Designing a Minibinder for a Flavobacteriaceae Acetyltransferase

Target acetyltransferase: MFVYKKKSAISSKSRVFPFSRFTNSKIEDFSYIGLFAFVNNTSIGKYCSISMNFKSGLGIHPTSLASTSPIFYSKKYAIKSSFGFGRLKTVNEYKRVTIGHDVWIGADVIIMDGVKVGNGAIIAAKAVVTKDVPNYAVVAGVPAKCIKYRFSGEIISKLEALSWWDWSEEKIKKNKLFFTNDMTLDLIDQIKD

Starting minibinder: MSKELRDEYIELFKAGLKELLDYMEETGDLDNPERARYFLNNFLIYFTQLGIDMIEEEEAAKN

Co-folded model of the target and the binder:
Amino acid sequence: MFVYKKKSAISSKSRVFPFSRFTNSKIEDFSYIGLFAFVNNTSIGKYCSISMNFKSGLGIHPTSLASTSPIFYSKKYAIKSSFGFGRLKTVNEYKRVTIGHDVWIGADVIIMDGVKVGNGAIIAAKAVVTKDVPNYAVVAGVPAKCIKYRFSGEIISKLEALSWWDWSEEKIKKNKLFFTNDMTLDLIDQIKD
Amino acid sequence: MSKELRDEYIELFKAGLKELLDYMEETGDLDNPERARYFLNNFLIYFTQLGIDMIEEEEAAKN
Repeated sequence: MFVYKKKSAISSKSRVFPFSRFTNSKIEDFSYIGLFAFVNNTSIGKYCSISMNFKSGLGIHPTSLASTSPIFYSKKYAIKSSFGFGRLKTVNEYKRVTIGHDVWIGADVIIMDGVKVGNGAIIAAKAVVTKDVPNYAVVAGVPAKCIKYRFSGEIISKLEALSWWDWSEEKIKKNKLFFTNDMTLDLIDQIKD
Repeated sequence: MSKELRDEYIELFKAGLKELLDYMEETGDLDNPERARYFLNNFLIYFTQLGIDMIEEEEAAKN
């Protein structure tokens, strides 16, 4: 309850916590978003853990025009006044954010329009993400920078190929060890079909 | 804002506040003044925006 939802899809196996706005967005199975989120124009994959006060899809202004003010290019702006220019169709006021699968996002994170967050990434609390985040990267800070990767390149490559977030619930249950032990190449070799 | 919309907003605010306080009690955040302030401030930001959205939707329906 207390979720402002518009033009959005929330999986029945996901959860958007109360006091959140979720517009023009989708969130897939086994993901959740904590309290006080502002999410617009964002796709969120499976198995994501997104903490409180998450902000995504806030919009963008053109930076190559004489002015960045929406009064010159938008019909939707904070000011009642108008110069009668109408909406410039060549200006994008939004650019979709894509968040992959198995992404962990800490509290108070902001993701800028157009960013793509790769599968398995971790975004530390209070980070401002201004650029794409590679698969399995750990990023932090303002602006966010990659501080490490979760695994070696070989393990990352194999995990990407597995696409375990697409496994059936039955297959997940068969592979408890894969999900409950520190990741190794041996665990990947022991996966049961 | 119509009287009906104002009454609806007030009832949502009361229900939302109860839900937030129940959540904070379950998590133990009611016992930490800094955490309680964080939750209450964000709650107010949410409900202020909800009120604005409700007014805008009512005005749009008249036009």

Nothing here was measured: every structure and every effect on binding was predicted by a model.

1. The predicted effect of L20→W on binding was detrimental. L20, in the binder's first helix, had rested against target F19, and with tryptophan there the model could not place the binder reliably. The site probably had room for a leucine but not for a bulky double ring. The starting sequence remained the working design.

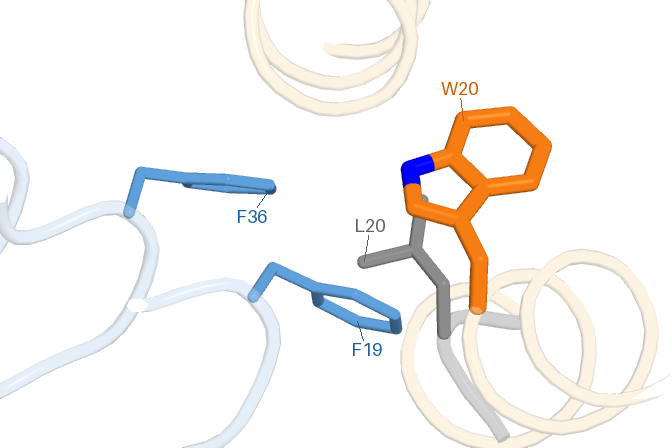
L20→W near target F19 and F36, with the old side chain in gray, the new one in orange and the target's residues in blue. These views use one predicted model apiece and draw its polar contacts as dashes; the discussion ignores those that don't recur across predictions.

2. With L12→K, predicted binding persisted essentially unchanged from the working design. The leucine, also in the first helix, had lain against target F2, whereas lysine only grazed that ring. Since weakening this hydrophobic contact cost so little, it was probably peripheral. The mutation was not kept.

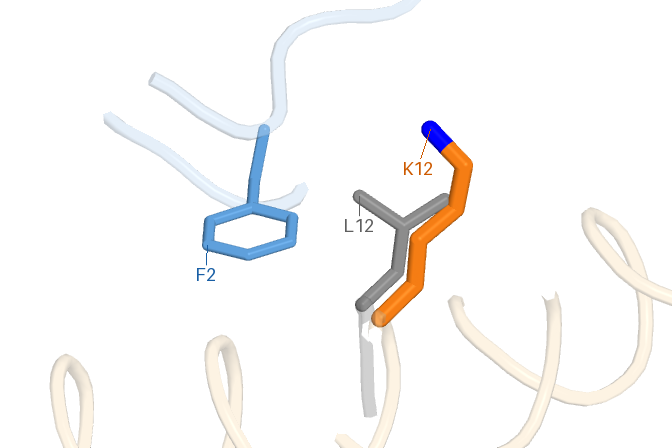
L12→K beside target F2.

3. When F39→W was introduced, the model predicted looser binding. F39, in the second helix, had nestled against target L35, F36 and M52, and the mutant had no dependable bound structure. A phenyl ring suited this hydrophobic cluster, and the larger indole may have overfilled it. F39 stayed.

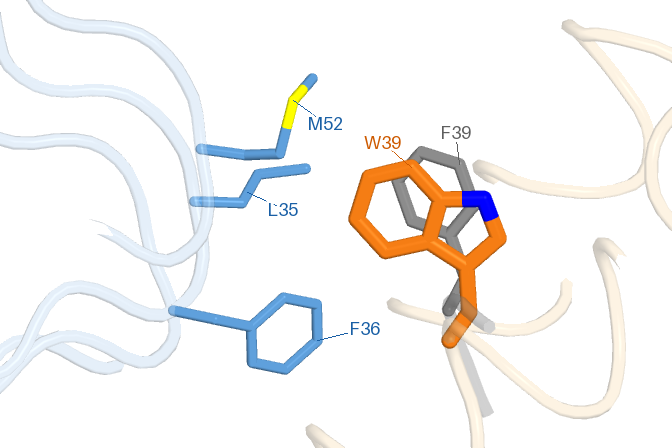
F39→W with target L35, F36 and M52.

4. Mutant E19→K was classed as neutral for predicted affinity. In the first helix, glutamate had touched target F2 and P18. Lysine reached F19 as well, but binder L12 lost its contact with F2. Tolerance of either charge suggested that this position worked through the nonpolar part of its side chain. The working design was unchanged.

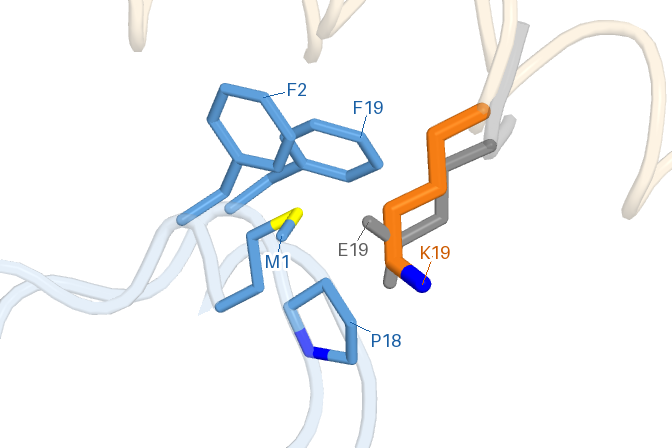
E19→K with target M1, F2, P18 and F19.

5. The effect of Y46→L on computed binding was unfavorable. From the second helix, Y46 had donated a hydrogen bond to the backbone of target F2 while lying against F2, F19 and S20. Leucine offered neither the hydroxyl nor the broad ring, which may be why no reliable complex emerged. Tyrosine was retained.

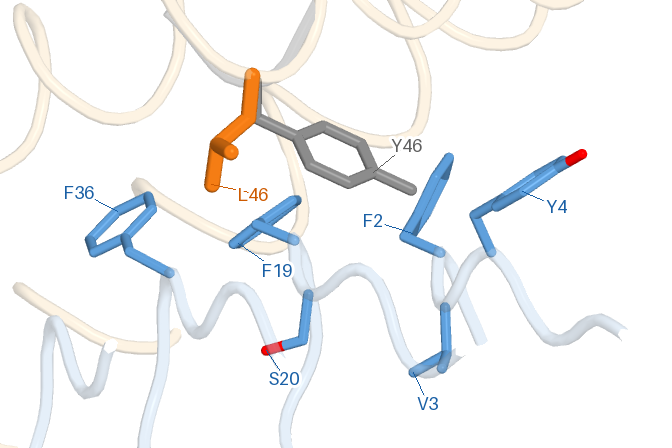
Y46→L with target F2, V3, Y4, F19, S20 and F36.

6. For Y23→W/E26→K, predicted binding improved relative to the working design. Both mutations lay in the first helix. W23 met the same target residues as tyrosine had, F17 and L35, while position 26 made no lasting target contact before or after. A larger ring may have covered this hydrophobic patch better, but neither mutation was tested alone, so neither could be given the credit. Both were carried forward.

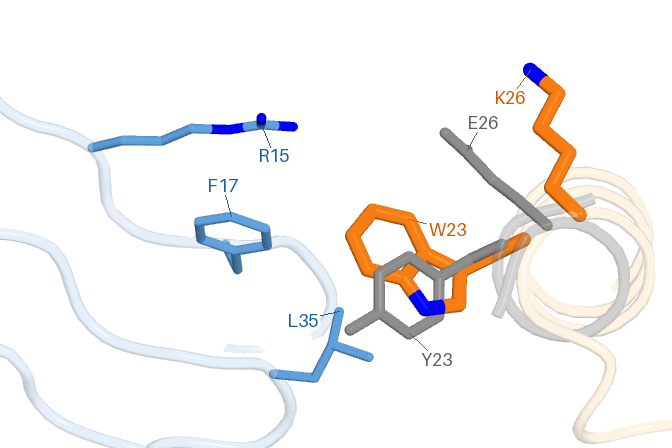
Y23→W/E26→K, with target R15, F17 and L35.

7. Introducing N42→L gave looser binding in the model. Asparagine, in the second helix, had sat against target F36. Leucine touched both F36 and N53, and binder F43 also reached F36. However, binder Y38 no longer rested against target D108, and binder F39 lost target L35. The local gain seemed to come at the expense of the neighbors' fit, and N42 was kept.

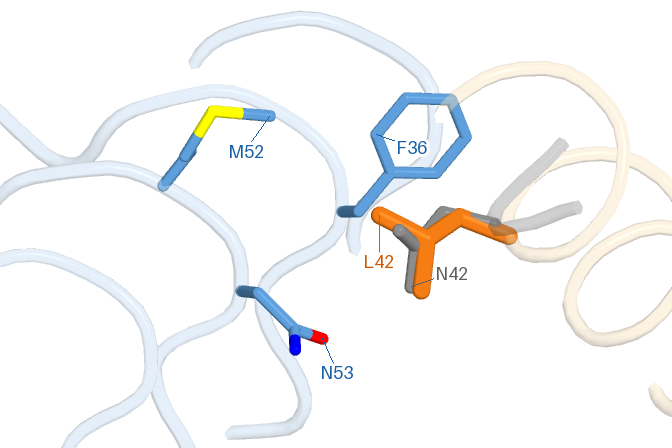
N42→L with target F36, M52 and N53.

8. Mutant E57→D was predicted to be strongly affinity-enhancing. Late in the second helix, glutamate had formed a hydrogen bond with target Y4. Aspartate, one methylene shorter, kept that bond and added a salt bridge to target K6. Binder I45 and Q49 now met target F38, and binder Y46 gained a hydrogen bond to the backbone of Y4, though its ring left F2. The shorter acid apparently let the helix settle more favorably against the target's strands. This mutant became the working design.

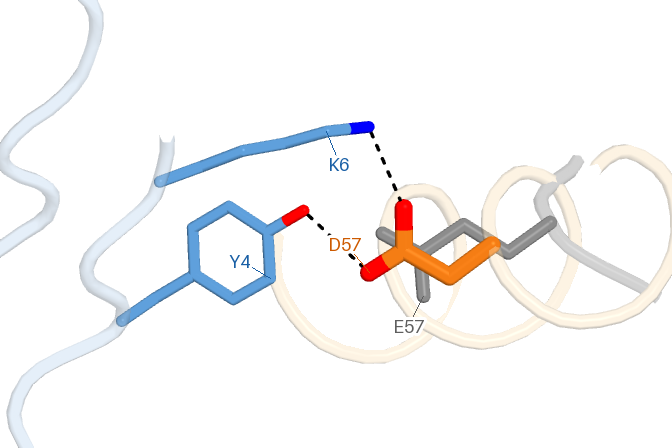
E57→D with target Y4 and K6.

9. The predicted effect of Q49→E on binding was severely detrimental. Glutamine had lain against target R21 and F38, but glutamate hardly reached either, and no salt bridge formed with the arginine. Binder I45 also lost F38, and binder Y46 lost its bond to the Y4 backbone. The two side chains are nearly the same shape, so the likely cause was the cost of holding a charge beside the F38 ring. Q49 stayed.

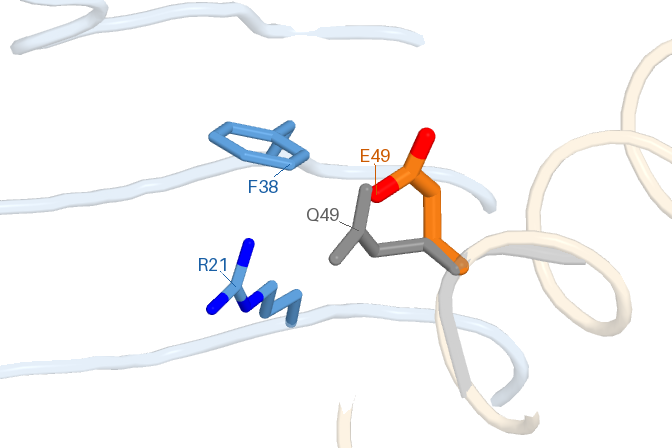
Q49→E with target R21 and F38.

10. With L50→D, predicted binding deteriorated sharply. L50, in the second helix, had leaned on the ring of target Y4, and the mutant could not be docked with any certainty. Aspartate presumably removed a hydrophobic contact and put a charge where it was poorly solvated. The mutation was discarded.

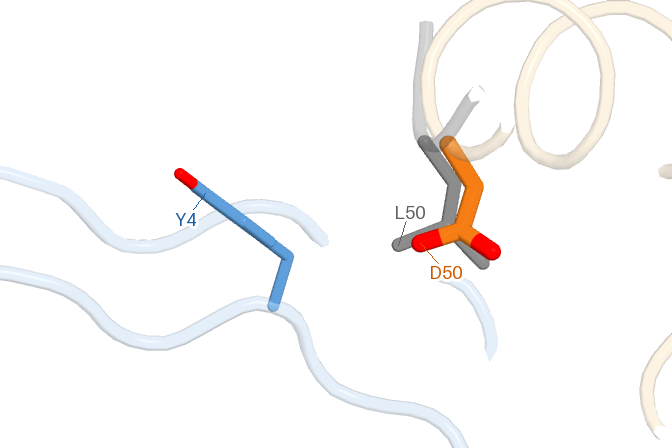
L50→D beside target Y4.

11. When Q49→F was introduced, computed binding held about steady. Phenylalanine kept the contact with target F38 but gave up the one with R21. Set beside Q49→E, this suggested that the position tolerated a change of size much better than a negative charge. The working design kept its glutamine.

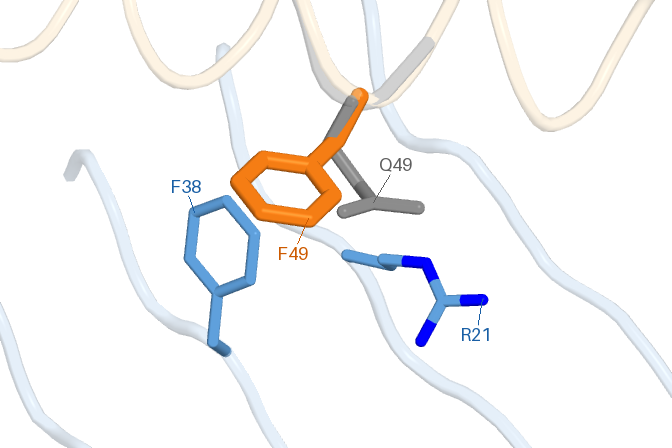
Q49→F with target R21 and F38.

12. Mutant Y46→L, now made in the updated working design, was predicted to be strongly affinity-reducing. Here tyrosine had hydrogen-bonded to the target backbone at both F2 and Y4 and lain against F19 and S20. With leucine, the binder's position was again unresolved. The same direction of change in two backgrounds marked Y46 as a probable anchor, and it was retained.

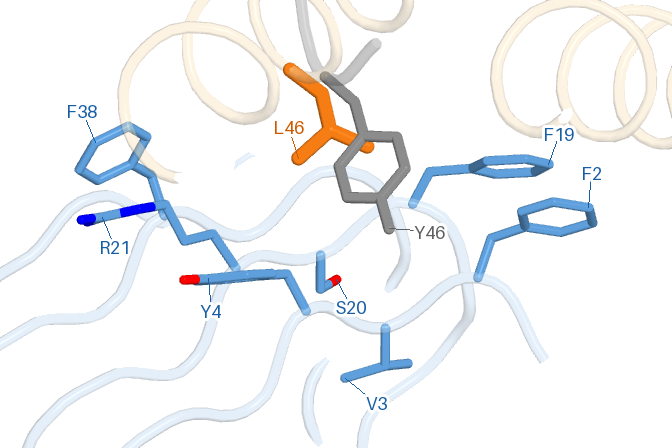
Y46→L with target F2, V3, Y4, F19, S20, R21 and F38.

13. The effect of G16→R/D57→W on modelled binding was highly detrimental, and no trustworthy complex was obtained. G16, in the first helix, had only skimmed target F2 and F19, and arginine may not have fitted that gap. Tryptophan removed the carboxylate with which D57 had engaged target Y4 and K6. Either mutation could have been responsible, and neither was kept.

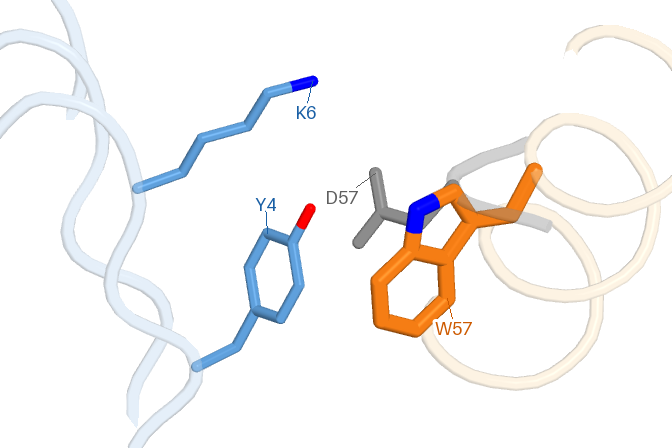
D57→W with target Y4 and K6.

14. For W23→H/Q49→E, predicted binding fell far below that of the working design. W23 had covered target F17 and L35, and Q49 had met R21 and F38, but the mutant found no well-defined position. Histidine is smaller and more polar than tryptophan, so it might suit that patch less well. However, Q49→E alone had already caused a large drop, leaving the histidine's share unknown. Both mutations were dropped.

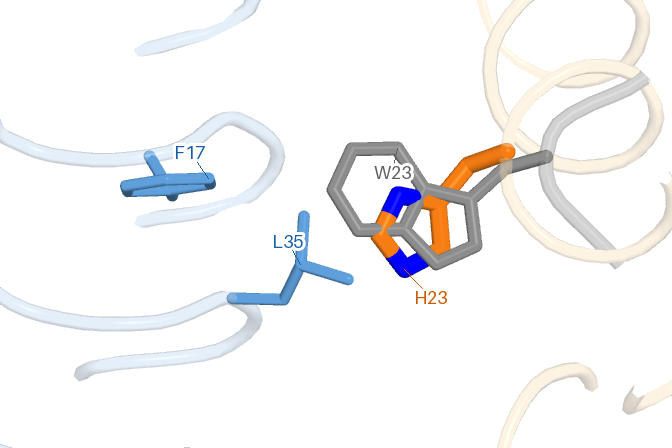
W23→H with target F17 and L35.

15. Introducing N41→S/I45→T left predicted binding roughly steady. Both positions lay in the second helix. Neither asparagine nor serine at 41 made a persistent target contact, and threonine at 45 touched target F38 as isoleucine had. Threonine is also beta-branched and has a methyl group, which may have been enough for this contact. The pair was not adopted.

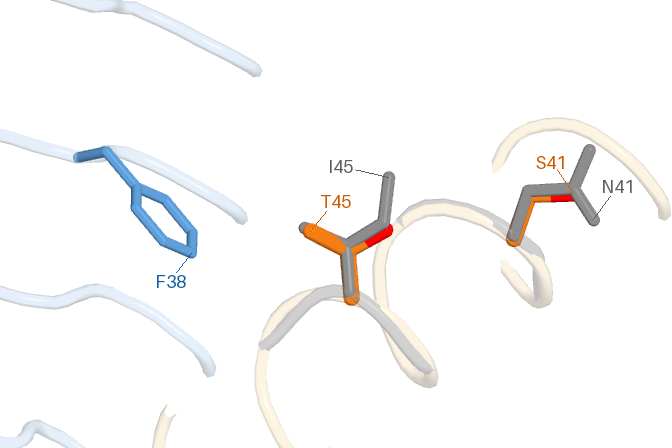
N41→S/I45→T, with target F38.

16. Mutant Y38→K/D57→E was classed as greatly reducing predicted affinity. Y38, in the second helix, had rested against target M52 and D108 and hydrogen-bonded to D108. Lysine formed a salt bridge with D108, but lost M52 and came close to the like charge of target K126. E57 lost the bridge to K6 and only brushed Y4, while binder I45 and Q49 both left target F38. Because D57→E reversed an earlier large gain, it could explain much of the loss, and the lysine's own effect remained uncertain. Neither was kept.

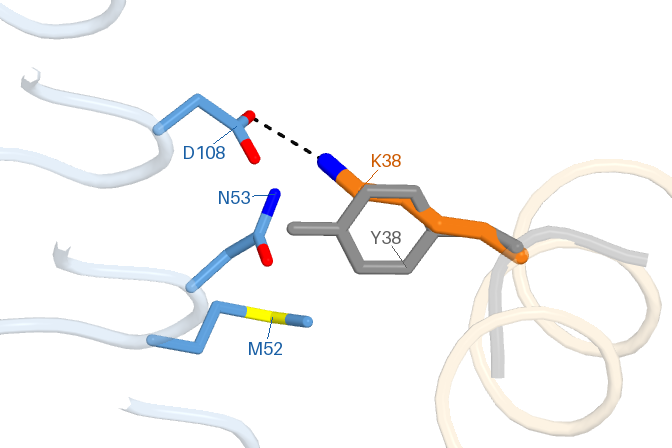
Y38→K with target M52, N53 and D108.

17. The predicted effect of E19→Y on binding was favorable. In the working design, glutamate had touched target F2 and F19, and tyrosine extended this to P18. Lysine had reached the same residues in an earlier background without benefit, so the kind of contact seemed to matter. A flat, rigid ring probably suited the proline and phenylalanines better than a flexible charged chain did. Y19 was carried forward.

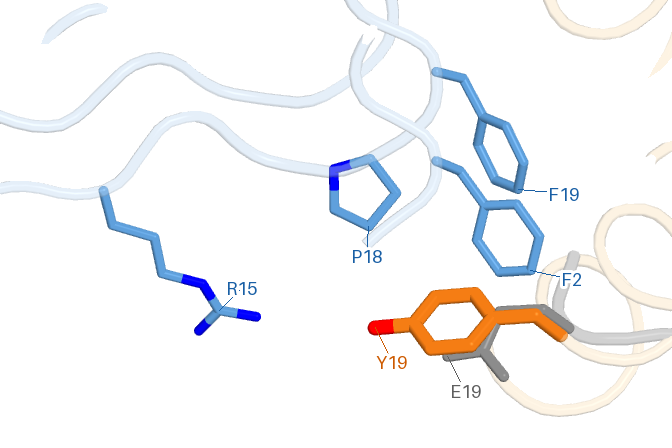
E19→Y with target F2, R15, P18 and F19.

18. With Q49→L/D53→S, predicted binding deteriorated. Leucine kept target F38 but lost R21. One turn further along the second helix, serine still touched target Y4, but made a hydrogen bond to R21 in place of aspartate's salt bridge. Binder Y38 also stopped resting against target D108, and binder I45 left F38. Phenylalanine at 49 had lost R21 at little cost, which made the missing salt bridge a plausible cause, though the mutations were not separated. The pair was not kept.

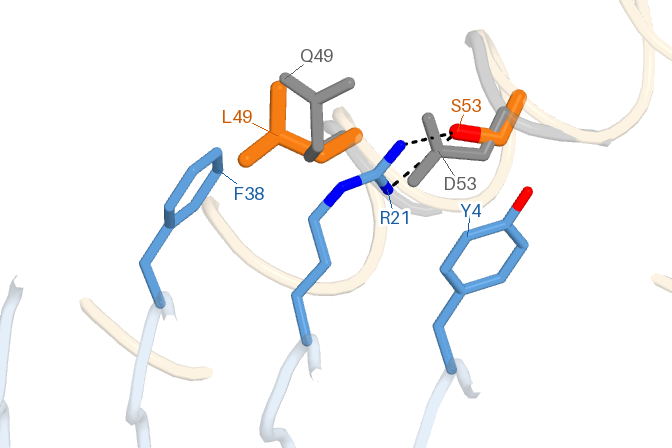
Q49→L/D53→S with target Y4, R21 and F38.

The best design overall was the one from mutant 17, carrying E19→Y/Y23→W/E26→K/E57→D. It was predicted to bind far better than the starting design, and its interface was modelled with confidence.

Final minibinder: MSKELRDEYIELFKAGLKYLLDWMEKTGDLDNPERARYFLNNFLIYFTQLGIDMIEDEEAAKN

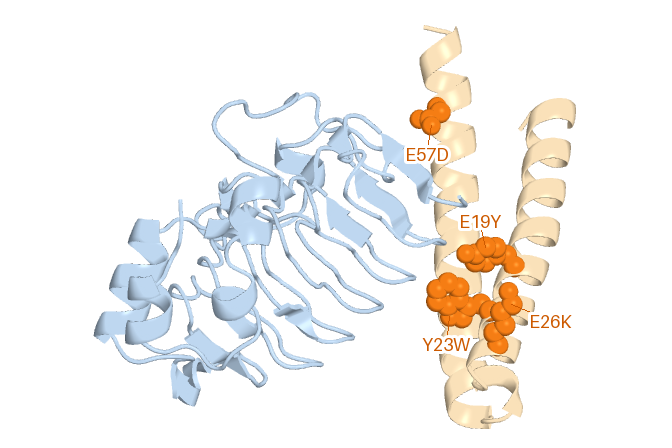
The whole final complex, with the target in pale blue, the binder in pale orange and the side chains that differ from the start as orange spheres.

Taken together, the predictions favored a binder that covered the target's hydrophobic loops with well-fitted nonpolar side chains. In the first helix, that meant an aromatic ring at 19 against target F2, P18 and F19, and leucine at 20 against F19. Tryptophan at 23 lay over target F17 and L35, although its benefit was seen only together with K26. In the second helix, F39 fitted target L35, F36 and M52, N42 adjoined F36, and Y38 met M52 and D108. Binder F43 and F47 also touched target F19, but were never varied.

Along the target's strands, the predictions favored tyrosine at 46, with its hydrogen bonds to the backbone, an uncharged residue at 49 beside target F38, and leucine at 50 against target Y4. They also favored the short acid D57 for target Y4 and K6 and, less certainly, D53 for target R21. Binder positions 12, 41 and 45 tolerated the polar replacements tried, without gain. The changes to avoid, by these predictions, were tryptophan at 20 or 39, leucine at 42 or 46, a negative charge at 49 or 50, and the longer glutamate at 57.